# Fitting a minibinder to a C-deglycosylation enzyme

The target is the beta subunit of a C-deglycosylation enzyme from Micrococcales, or possibly one domain of it.

Target sequence: MLETALREDALTAVPGGFELRLGLPWIRSMPLSSIAGLSVAVDGVGVEPGELSVMLGRRRVQPAALQAEPGWWFVQDRLVLEGQRKLSRGPHDVAVDLLLMVPYLQARPGSPLVLPFHLEARLGLDRVPVPSVSRDVA

The starting design is an 82-residue helical minibinder: MSIKELVEEFYKKSKNPKEKVSGKEKEEIFEYFKKEKFEKLTETQKDILFYIKFAARMMNGNSPVDKESARLVFKALLKILE

The predicted pose of the binder on its target:
């Protein structure tokens, strides 16, 4: 069975804000460069583009820079997003909008299909991690 | 129903946000995943079945965005299947 893209343990506090772990909502592993759009809202308030980063191991990259990344987002792994917004303890309504370019499907001849995903969950901050084989995308 | 016929029907349904994949139609999909049928499929046909299964789940959800993605997937699959 496919796991949900926003698992119970996805939201954690870090200095300066939060991390959000996002699973791939598609059935195949994808190059990071297939991410054509990415935005996050918490409790109905969007994280400004300059305040949202993707963490790739020790590197912090802007979502727009993902198109130049050589790495992969495997179906079992989670992309780590960092938002510069301090969150209170307790539950938060998290929404992610994602555009994935799926190059093996075409919207038109010579034009790859771009699929929109809107992912929502009510997540508790710093919930106990659920054991899994998932790794953070690096 | 053939794989092409499933895609044709689901694309037609996906254009109406009130339409959903029925329990009977889900059973049609699952029949293809039975060992004796699945083993006879080409790798392309297997990939298409996984796309159908995934898009059908998205179409039956409550998210308008997921329903649009399902429609886009079925439309793209029709082009592959002609």
């Amino acid at each position: 069975m496919l796991e949900t893209a926003l698992r119970e343990d996805a939201l954690t506090a870090v200095p300066g804000g939060f991390e959000l772990r996002l699973g791939l909502p598609w059935i195949r592993s994808m190059p990071l460069s297939s991410i054509a759009g990415l935005s996050v809202a918490v409790d109905g308030v969007g994280v400004e583009p300059g305040e949202l980063s993707v963490m790739l191991g020790r590197r912090r990259v802007q979502p727009a820079a993902l198109q130049a990344e050589p790495g992969w987002w495997f179906v079992q792994d989670r992309l780590v997003l960092e938002g510069q917004r301090k969150l209170s303890r307790g539950p938060h309504d998290v929404a992610v909008d994602l555009l994935l370019m799926v190059p093996y499907l075409q919207a038109r001849p010579g034009s790859p299909l771009v699929l929109p995903f809107h992912l929502e969950a009510r997540l508790g901050l710093d919930r106990v991690p659920v054991p899994s084989v998932s790794r953070d995308v690096a | 129903m053939s794989i092409k016929e499933l895609v044709e029907e689901f694309y037609k349904k996906s254009k109406n946000p009130k339409e959903k994949v029925s329990g009977k139609e889900k059973e049609e999909i699952f029949e293809y995943f039975k060992k004796e049928k699945f083993e006879k499929l080409t790798e392309t046909q297997k990939d298409i079945l996984f796309y159908i299964k995934f898009a059908a789940r998205m179409m039956n959800g409550n998210s308008p965005v997921d329903k649009e993605s399902a429609r886009l997937v079925f439309k793209a699959l029709l082009k592959i299947l002609e």

The site on the target combines a strand, L113 to H118, with neighboring loops at M1 to E3, P25 to R28 and Y104 to P109. The binder meets it with helices 4 and 5. All structures and binding effects described here come from prediction, not laboratory measurement.

Each variant is built on the current lead, the best design so far. Residues belong to the binder unless marked as the target's.

## Helix 4 and the target's loops

We begin with F50E+E68L. F50, on helix 4, only grazes target I27, and E68, on helix 5, has no steady partner. With these replacements, recognition of the target is predicted to improve, and the variant becomes the current lead. E50 packs on target I27 and L68 on target P116, though F54 loses touch with target P25. Leucine suits a nonpolar proline ring, but either replacement could be responsible.

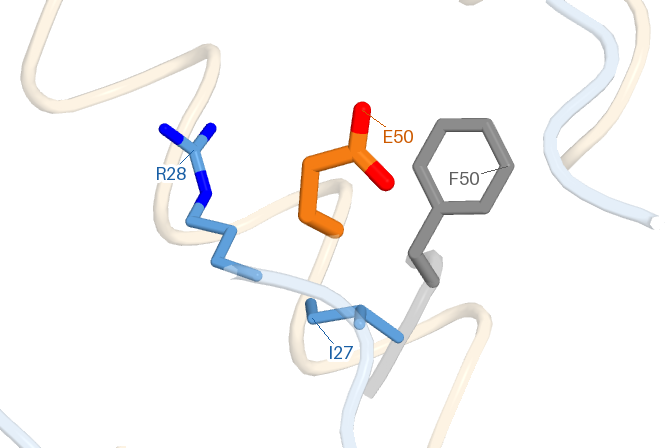
F50E beside target I27 and R28, with the old side chain in gray, the new one in orange and target residues in blue. Each close-up shows one of several predicted models, with close polar atoms joined by dashes; only those that persist from model to model count as bonds in the text.

D47V+E50F+K53R changes three helix 4 residues. D47 forms a salt bridge with target R28 and packs on target Y104, E50 rests on target I27, and K53 has no steady contact. This sequence is predicted to bind more loosely and is dropped. V47 keeps the packing but cannot pair with arginine, F50 again only brushes target I27, and Y51 loses target Y104. R53 finds no partner. Removing acidic groups near target R28 may be the cost.

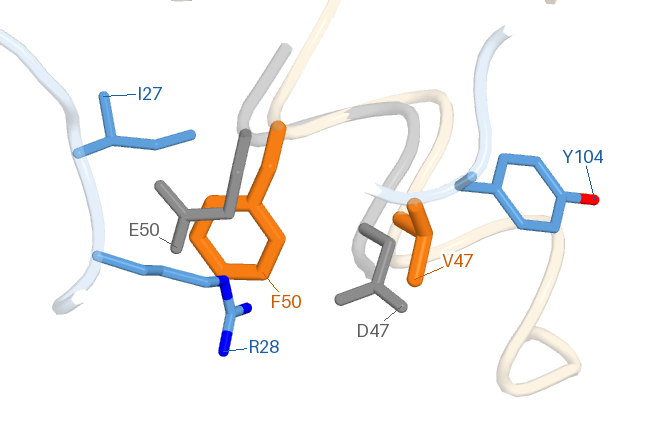
D47V and E50F with target I27, R28 and Y104.

In F54Q+A76V, the outgoing F54 lies against target W26, I27 and F117, while A76, on helix 5, touches target L105. This binder is predicted to fall far short of the current lead. It has no reliable pose, so new contacts cannot be read. Polar glutamine plausibly fits that oily patch poorly, though valine could also crowd position 76.

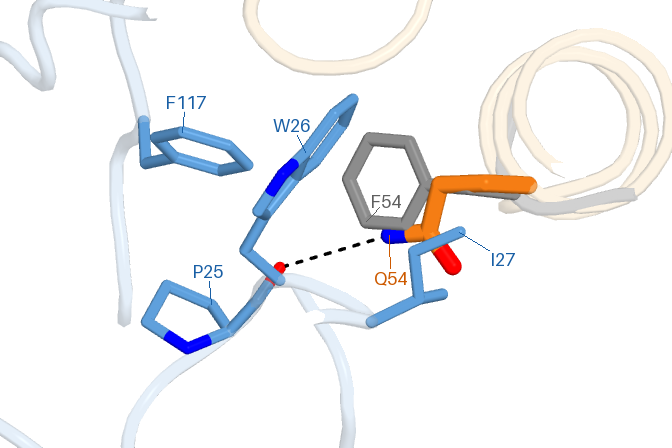
F54Q among target P25, W26, I27 and F117.

## Where both helices meet the site

S69I+A76Q+L77F enlarges three helix 5 residues. S69 hydrogen-bonds to the backbone of target P116, A76 packs on target L105, and L77 skims that same leucine. Against the current lead, predicted binding is far weaker, and the complex cannot be placed with confidence. The added bulk may hold the helix off the target, but no single replacement can be blamed.

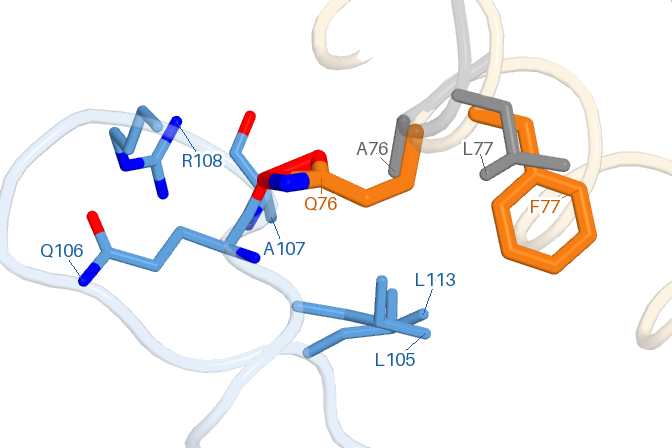
A76Q and L77F near target L105, Q106, A107, R108 and L113.

E50A+L68F revisits the residues packing on target I27 and P116, respectively. By the prediction, it probably makes no difference to binding, so the lead stays. A50 makes only slight contact, while F68 still covers the proline. Elsewhere, F54 picks up target L2 and L72 picks up target L113. Both positions seem tolerant, unless a loss and a gain cancel.

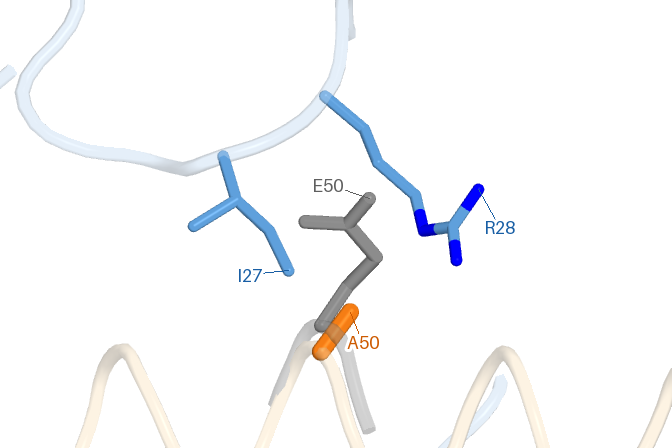
E50A beside target I27 and R28.

Next is Y51F+K53M+S69L. Y51 packs on target W26, P103, Y104 and L105 and hydrogen-bonds to the backbone of target P103. K53 has no steady partner, and S69 bonds to the backbone of target P116. Predicted affinity shows a steep decline from the current lead, with no dependable pose. Losing the tyrosine hydroxyl could matter, as could squeezing leucine into a serine's space.

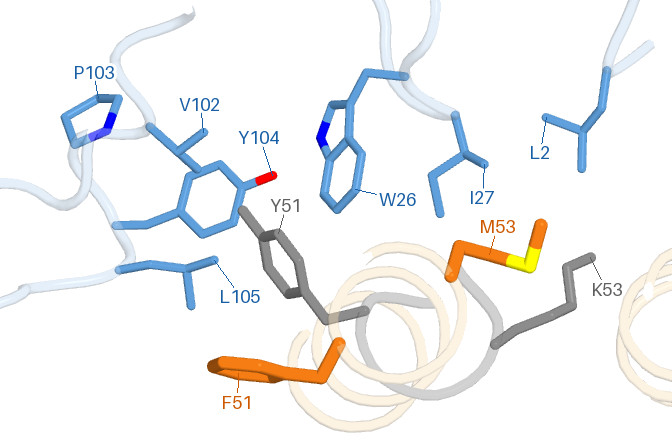
Y51F and K53M with target L2, W26, I27 and V102 to L105.

## The flanks of helix 5

D66N+K79Q introduces amides where D66 just reaches target H118 and K79 has no lasting contact. Should both be made, recognition is expected to improve, and this becomes the current lead. N66 hydrogen-bonds to the backbone of target H118, and Q79 to that of target A107. F54 also regains target P25, and R57 forms a salt bridge with target E3. Amides can both donate and accept hydrogen bonds, which likely suits exposed backbone, though the two share the credit.

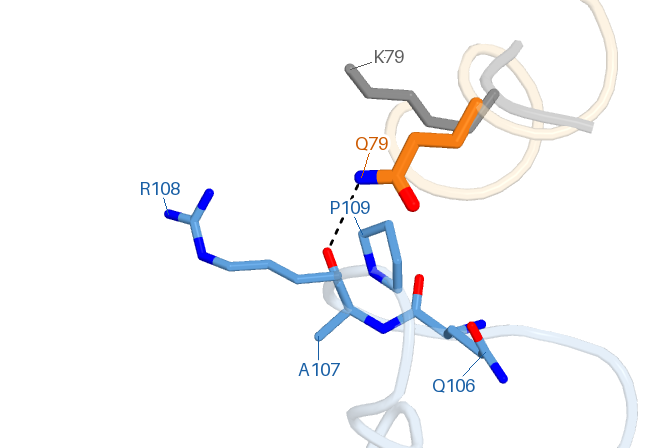
K79Q beside target Q106, A107, R108 and P109.

K75R swaps one positive residue for another at a helix 5 position with no steady target contact. The sequence is predicted to bind about as tightly as before and is not kept. Arginine finds no partner either, which probably explains the tie.

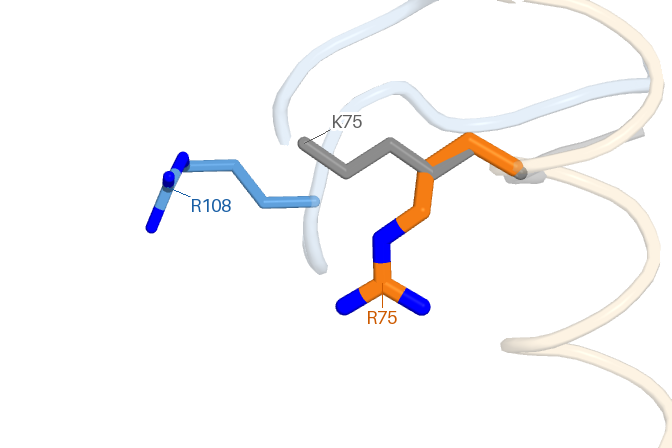
K75R near target R108.

## Facing the target's strand

M58L+V65M+V73F alters nonpolar contacts on both helices. M58, on helix 4, touches target F117. On helix 5, V65 packs on target P116, F117 and H118, and V73 on target L105 and L115. This binder is predicted to underperform the current lead by a wide margin and is discarded. L58 adds target L2, M65 keeps valine's partners, and F73 adds target W26. However, Y51 loses target L105 and L72 loses target L115, suggesting that extra bulk disturbs the neighbors' fit.

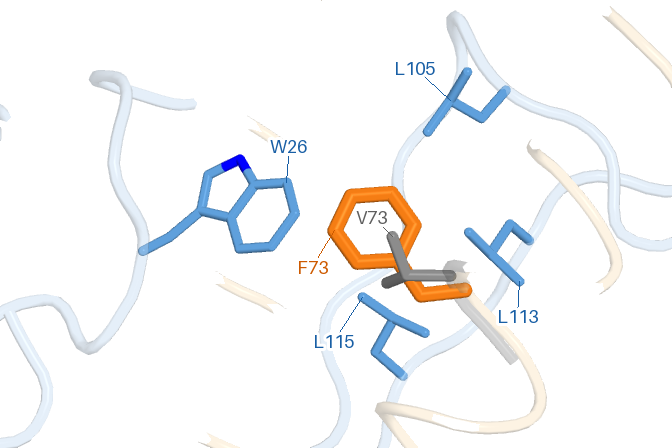
V73F among target W26, L105, L113 and L115.

M58L is then tried alone, again replacing the methionine on target F117. Compared with the current lead, predicted binding is far stronger, and the replacement is carried forward. L58 touches both target L2 and F117, and its branched, less flexible side chain may fill that space better. The previous variant's loss therefore points to V65M, V73F or their combination.

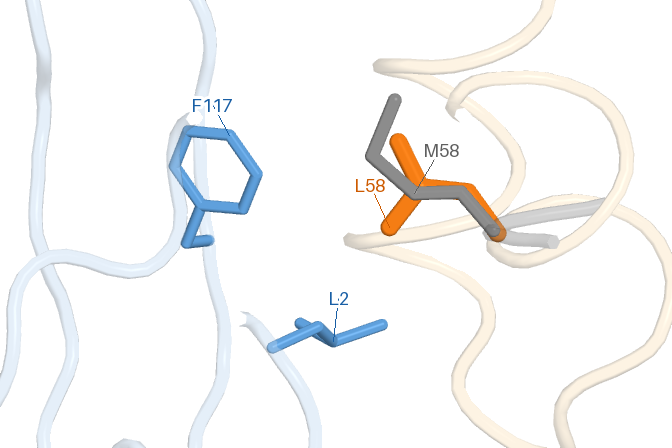
M58L with target L2 and F117.

## Helix 1 and the strand-facing side of helix 5

K15H changes a helix 1 residue that has no steady contact with the target. In the model it probably impairs binding, so K15 stays. H15 makes no contact either. A76 gains target L105, while Y51 loses target Y104 and L68 loses target P116, but the contacts do not explain how the effect travels so far.

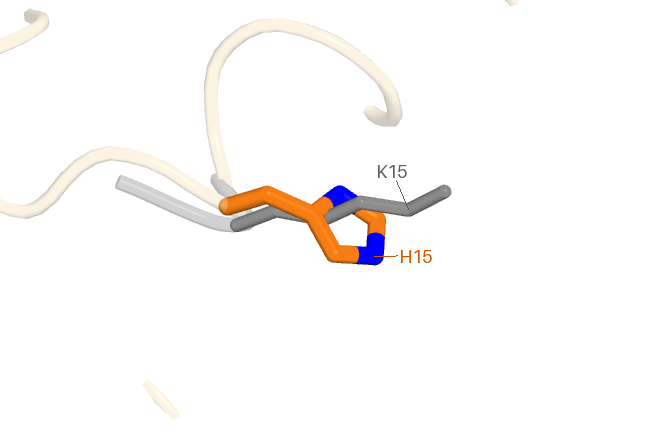
K15H, with no target residue close enough to be drawn.

V65Y+L72I replaces the valine on target P116, F117 and H118 and the leucine on target L115. Predicted affinity drops far below the current lead's, and no trustworthy pose emerges. Like V65M, V65Y puts a larger residue in a snug spot, which may be the trouble. Isoleucine's branching near the backbone could also spoil the packing at 72.

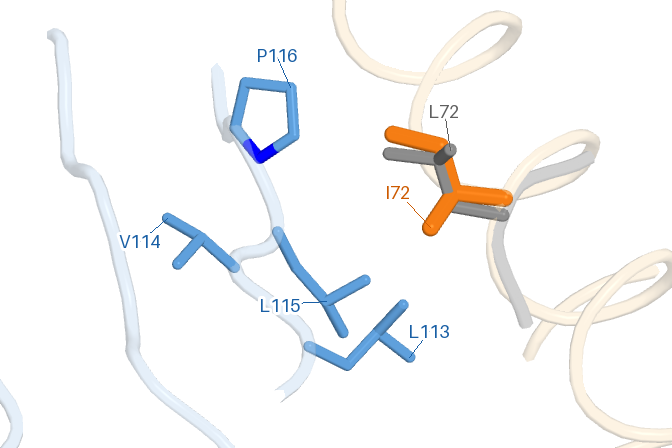
L72I along target L113, V114, L115 and P116.

Q79F removes a glutamine that now hydrogen-bonds to the backbone of target Q106 and A107. Should it be made, recognition is predicted to continue essentially unaltered, and Q79 is retained. The phenylalanine packs along target Q106 to P109, apparently making up for the lost hydrogen bonds.

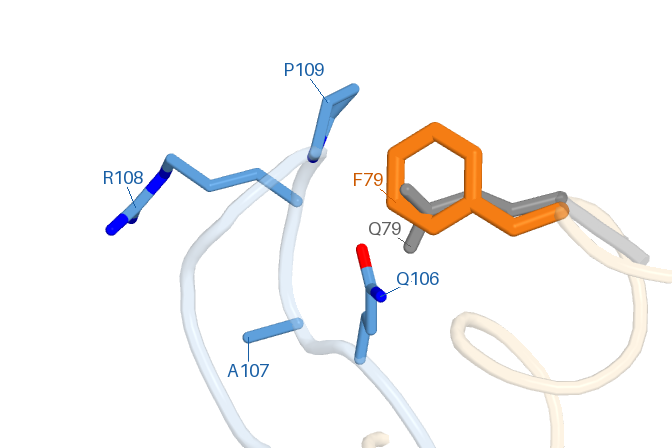
Q79F against target Q106, A107, R108 and P109.

S69A trims a serine that packs on target L115 and bonds to the backbone of target P116. This sequence is expected to bind with much the same tightness, so the lead is unchanged. A69 simply packs on the proline. The hydrogen bond thus looks dispensable, and if position 69 contributed to the losses with isoleucine and leucine, size is the likelier cause.

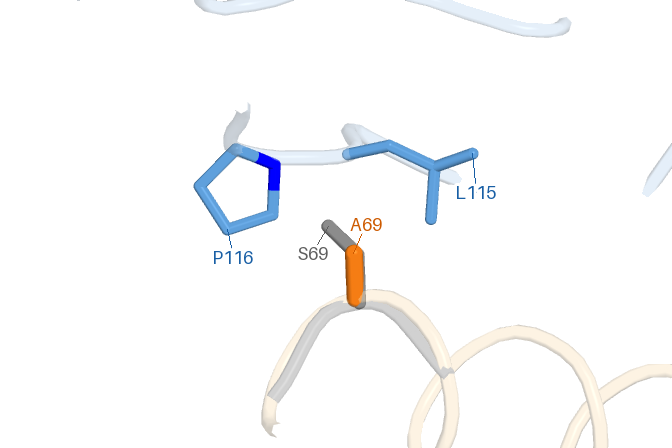
S69A beside target L115 and P116.

## Helix 3 and the contact helices

K37N+I52L changes residues on helices 3 and 4, neither in steady contact with the target. This binder is predicted to match the current lead and is not adopted. The new side chains also stay out of the interface, consistent with the tie.

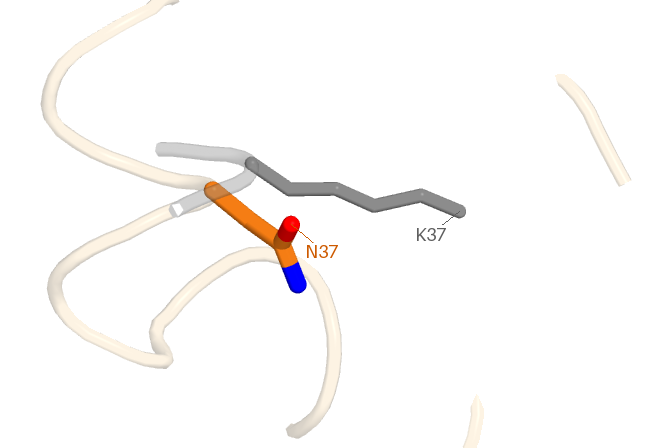
K37N, with no target residue near enough to be drawn.

In E39D+V65T+V73I, E39 on helix 3 has no steady partner, V65 sits on target P116, F117 and H118, and V73 touches target L115. Against the current lead, predicted binding is stronger, and all three are kept. T65, close to valine in shape, holds the same partners. I73 reaches target W26 as well as L115, while D39 makes no contact. Modest growth at 73 may add packing without phenylalanine's crowding, but no variant isolates it.

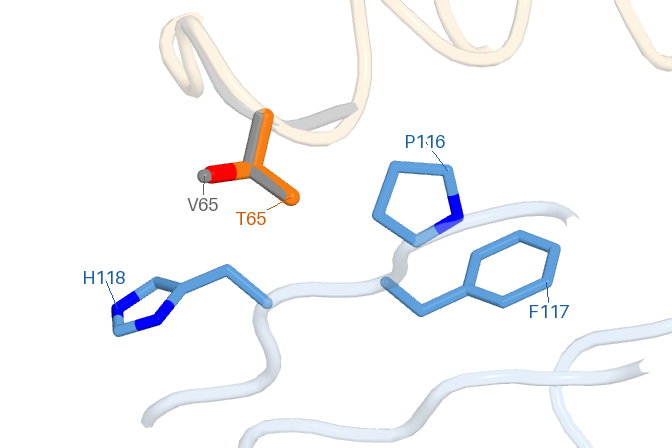
V65T against target P116, F117 and H118.

## What the target wants

The best design overall carries E39D+F50E+M58L+V65T+D66N+E68L+V73I+K79Q. It is predicted to bind far better than the start, with a confidently modelled interface.

Final sequence: MSIKELVEEFYKKSKNPKEKVSGKEKEEIFEYFKKEKFDKLTETQKDILEYIKFAARLMNGNSPTNKLSARLIFKALLQILE

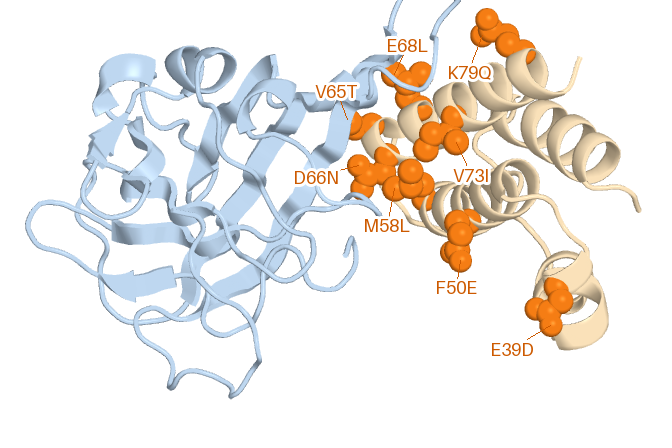
The final complex, with the target in pale blue, the binder in pale orange and side chains that differ from the start as orange spheres.

On helix 4, the predictions favor aromatic Y51 and F54 around target W26 and I27, with acidic D47 paired to target R28. Each was only replaced alongside other residues, so the case for keeping them is indirect. The clearest single preference is leucine over methionine at 58, against target L2 and F117.

On helix 5, they favor a close fit along the target's strand: compact threonine or valine at 65, leucine or phenylalanine at 68, serine or alanine at 69, leucine at 72, and isoleucine or valine at 73. At the edges, asparagine at 66 suits the backbone of target H118, and 79 accepts either glutamine or phenylalanine.

The main thing to avoid appears to be bulk at 65, 69, 73 and 76. Every variant with a much larger side chain at one of these positions is predicted to bind far worse, although each carries other replacements too.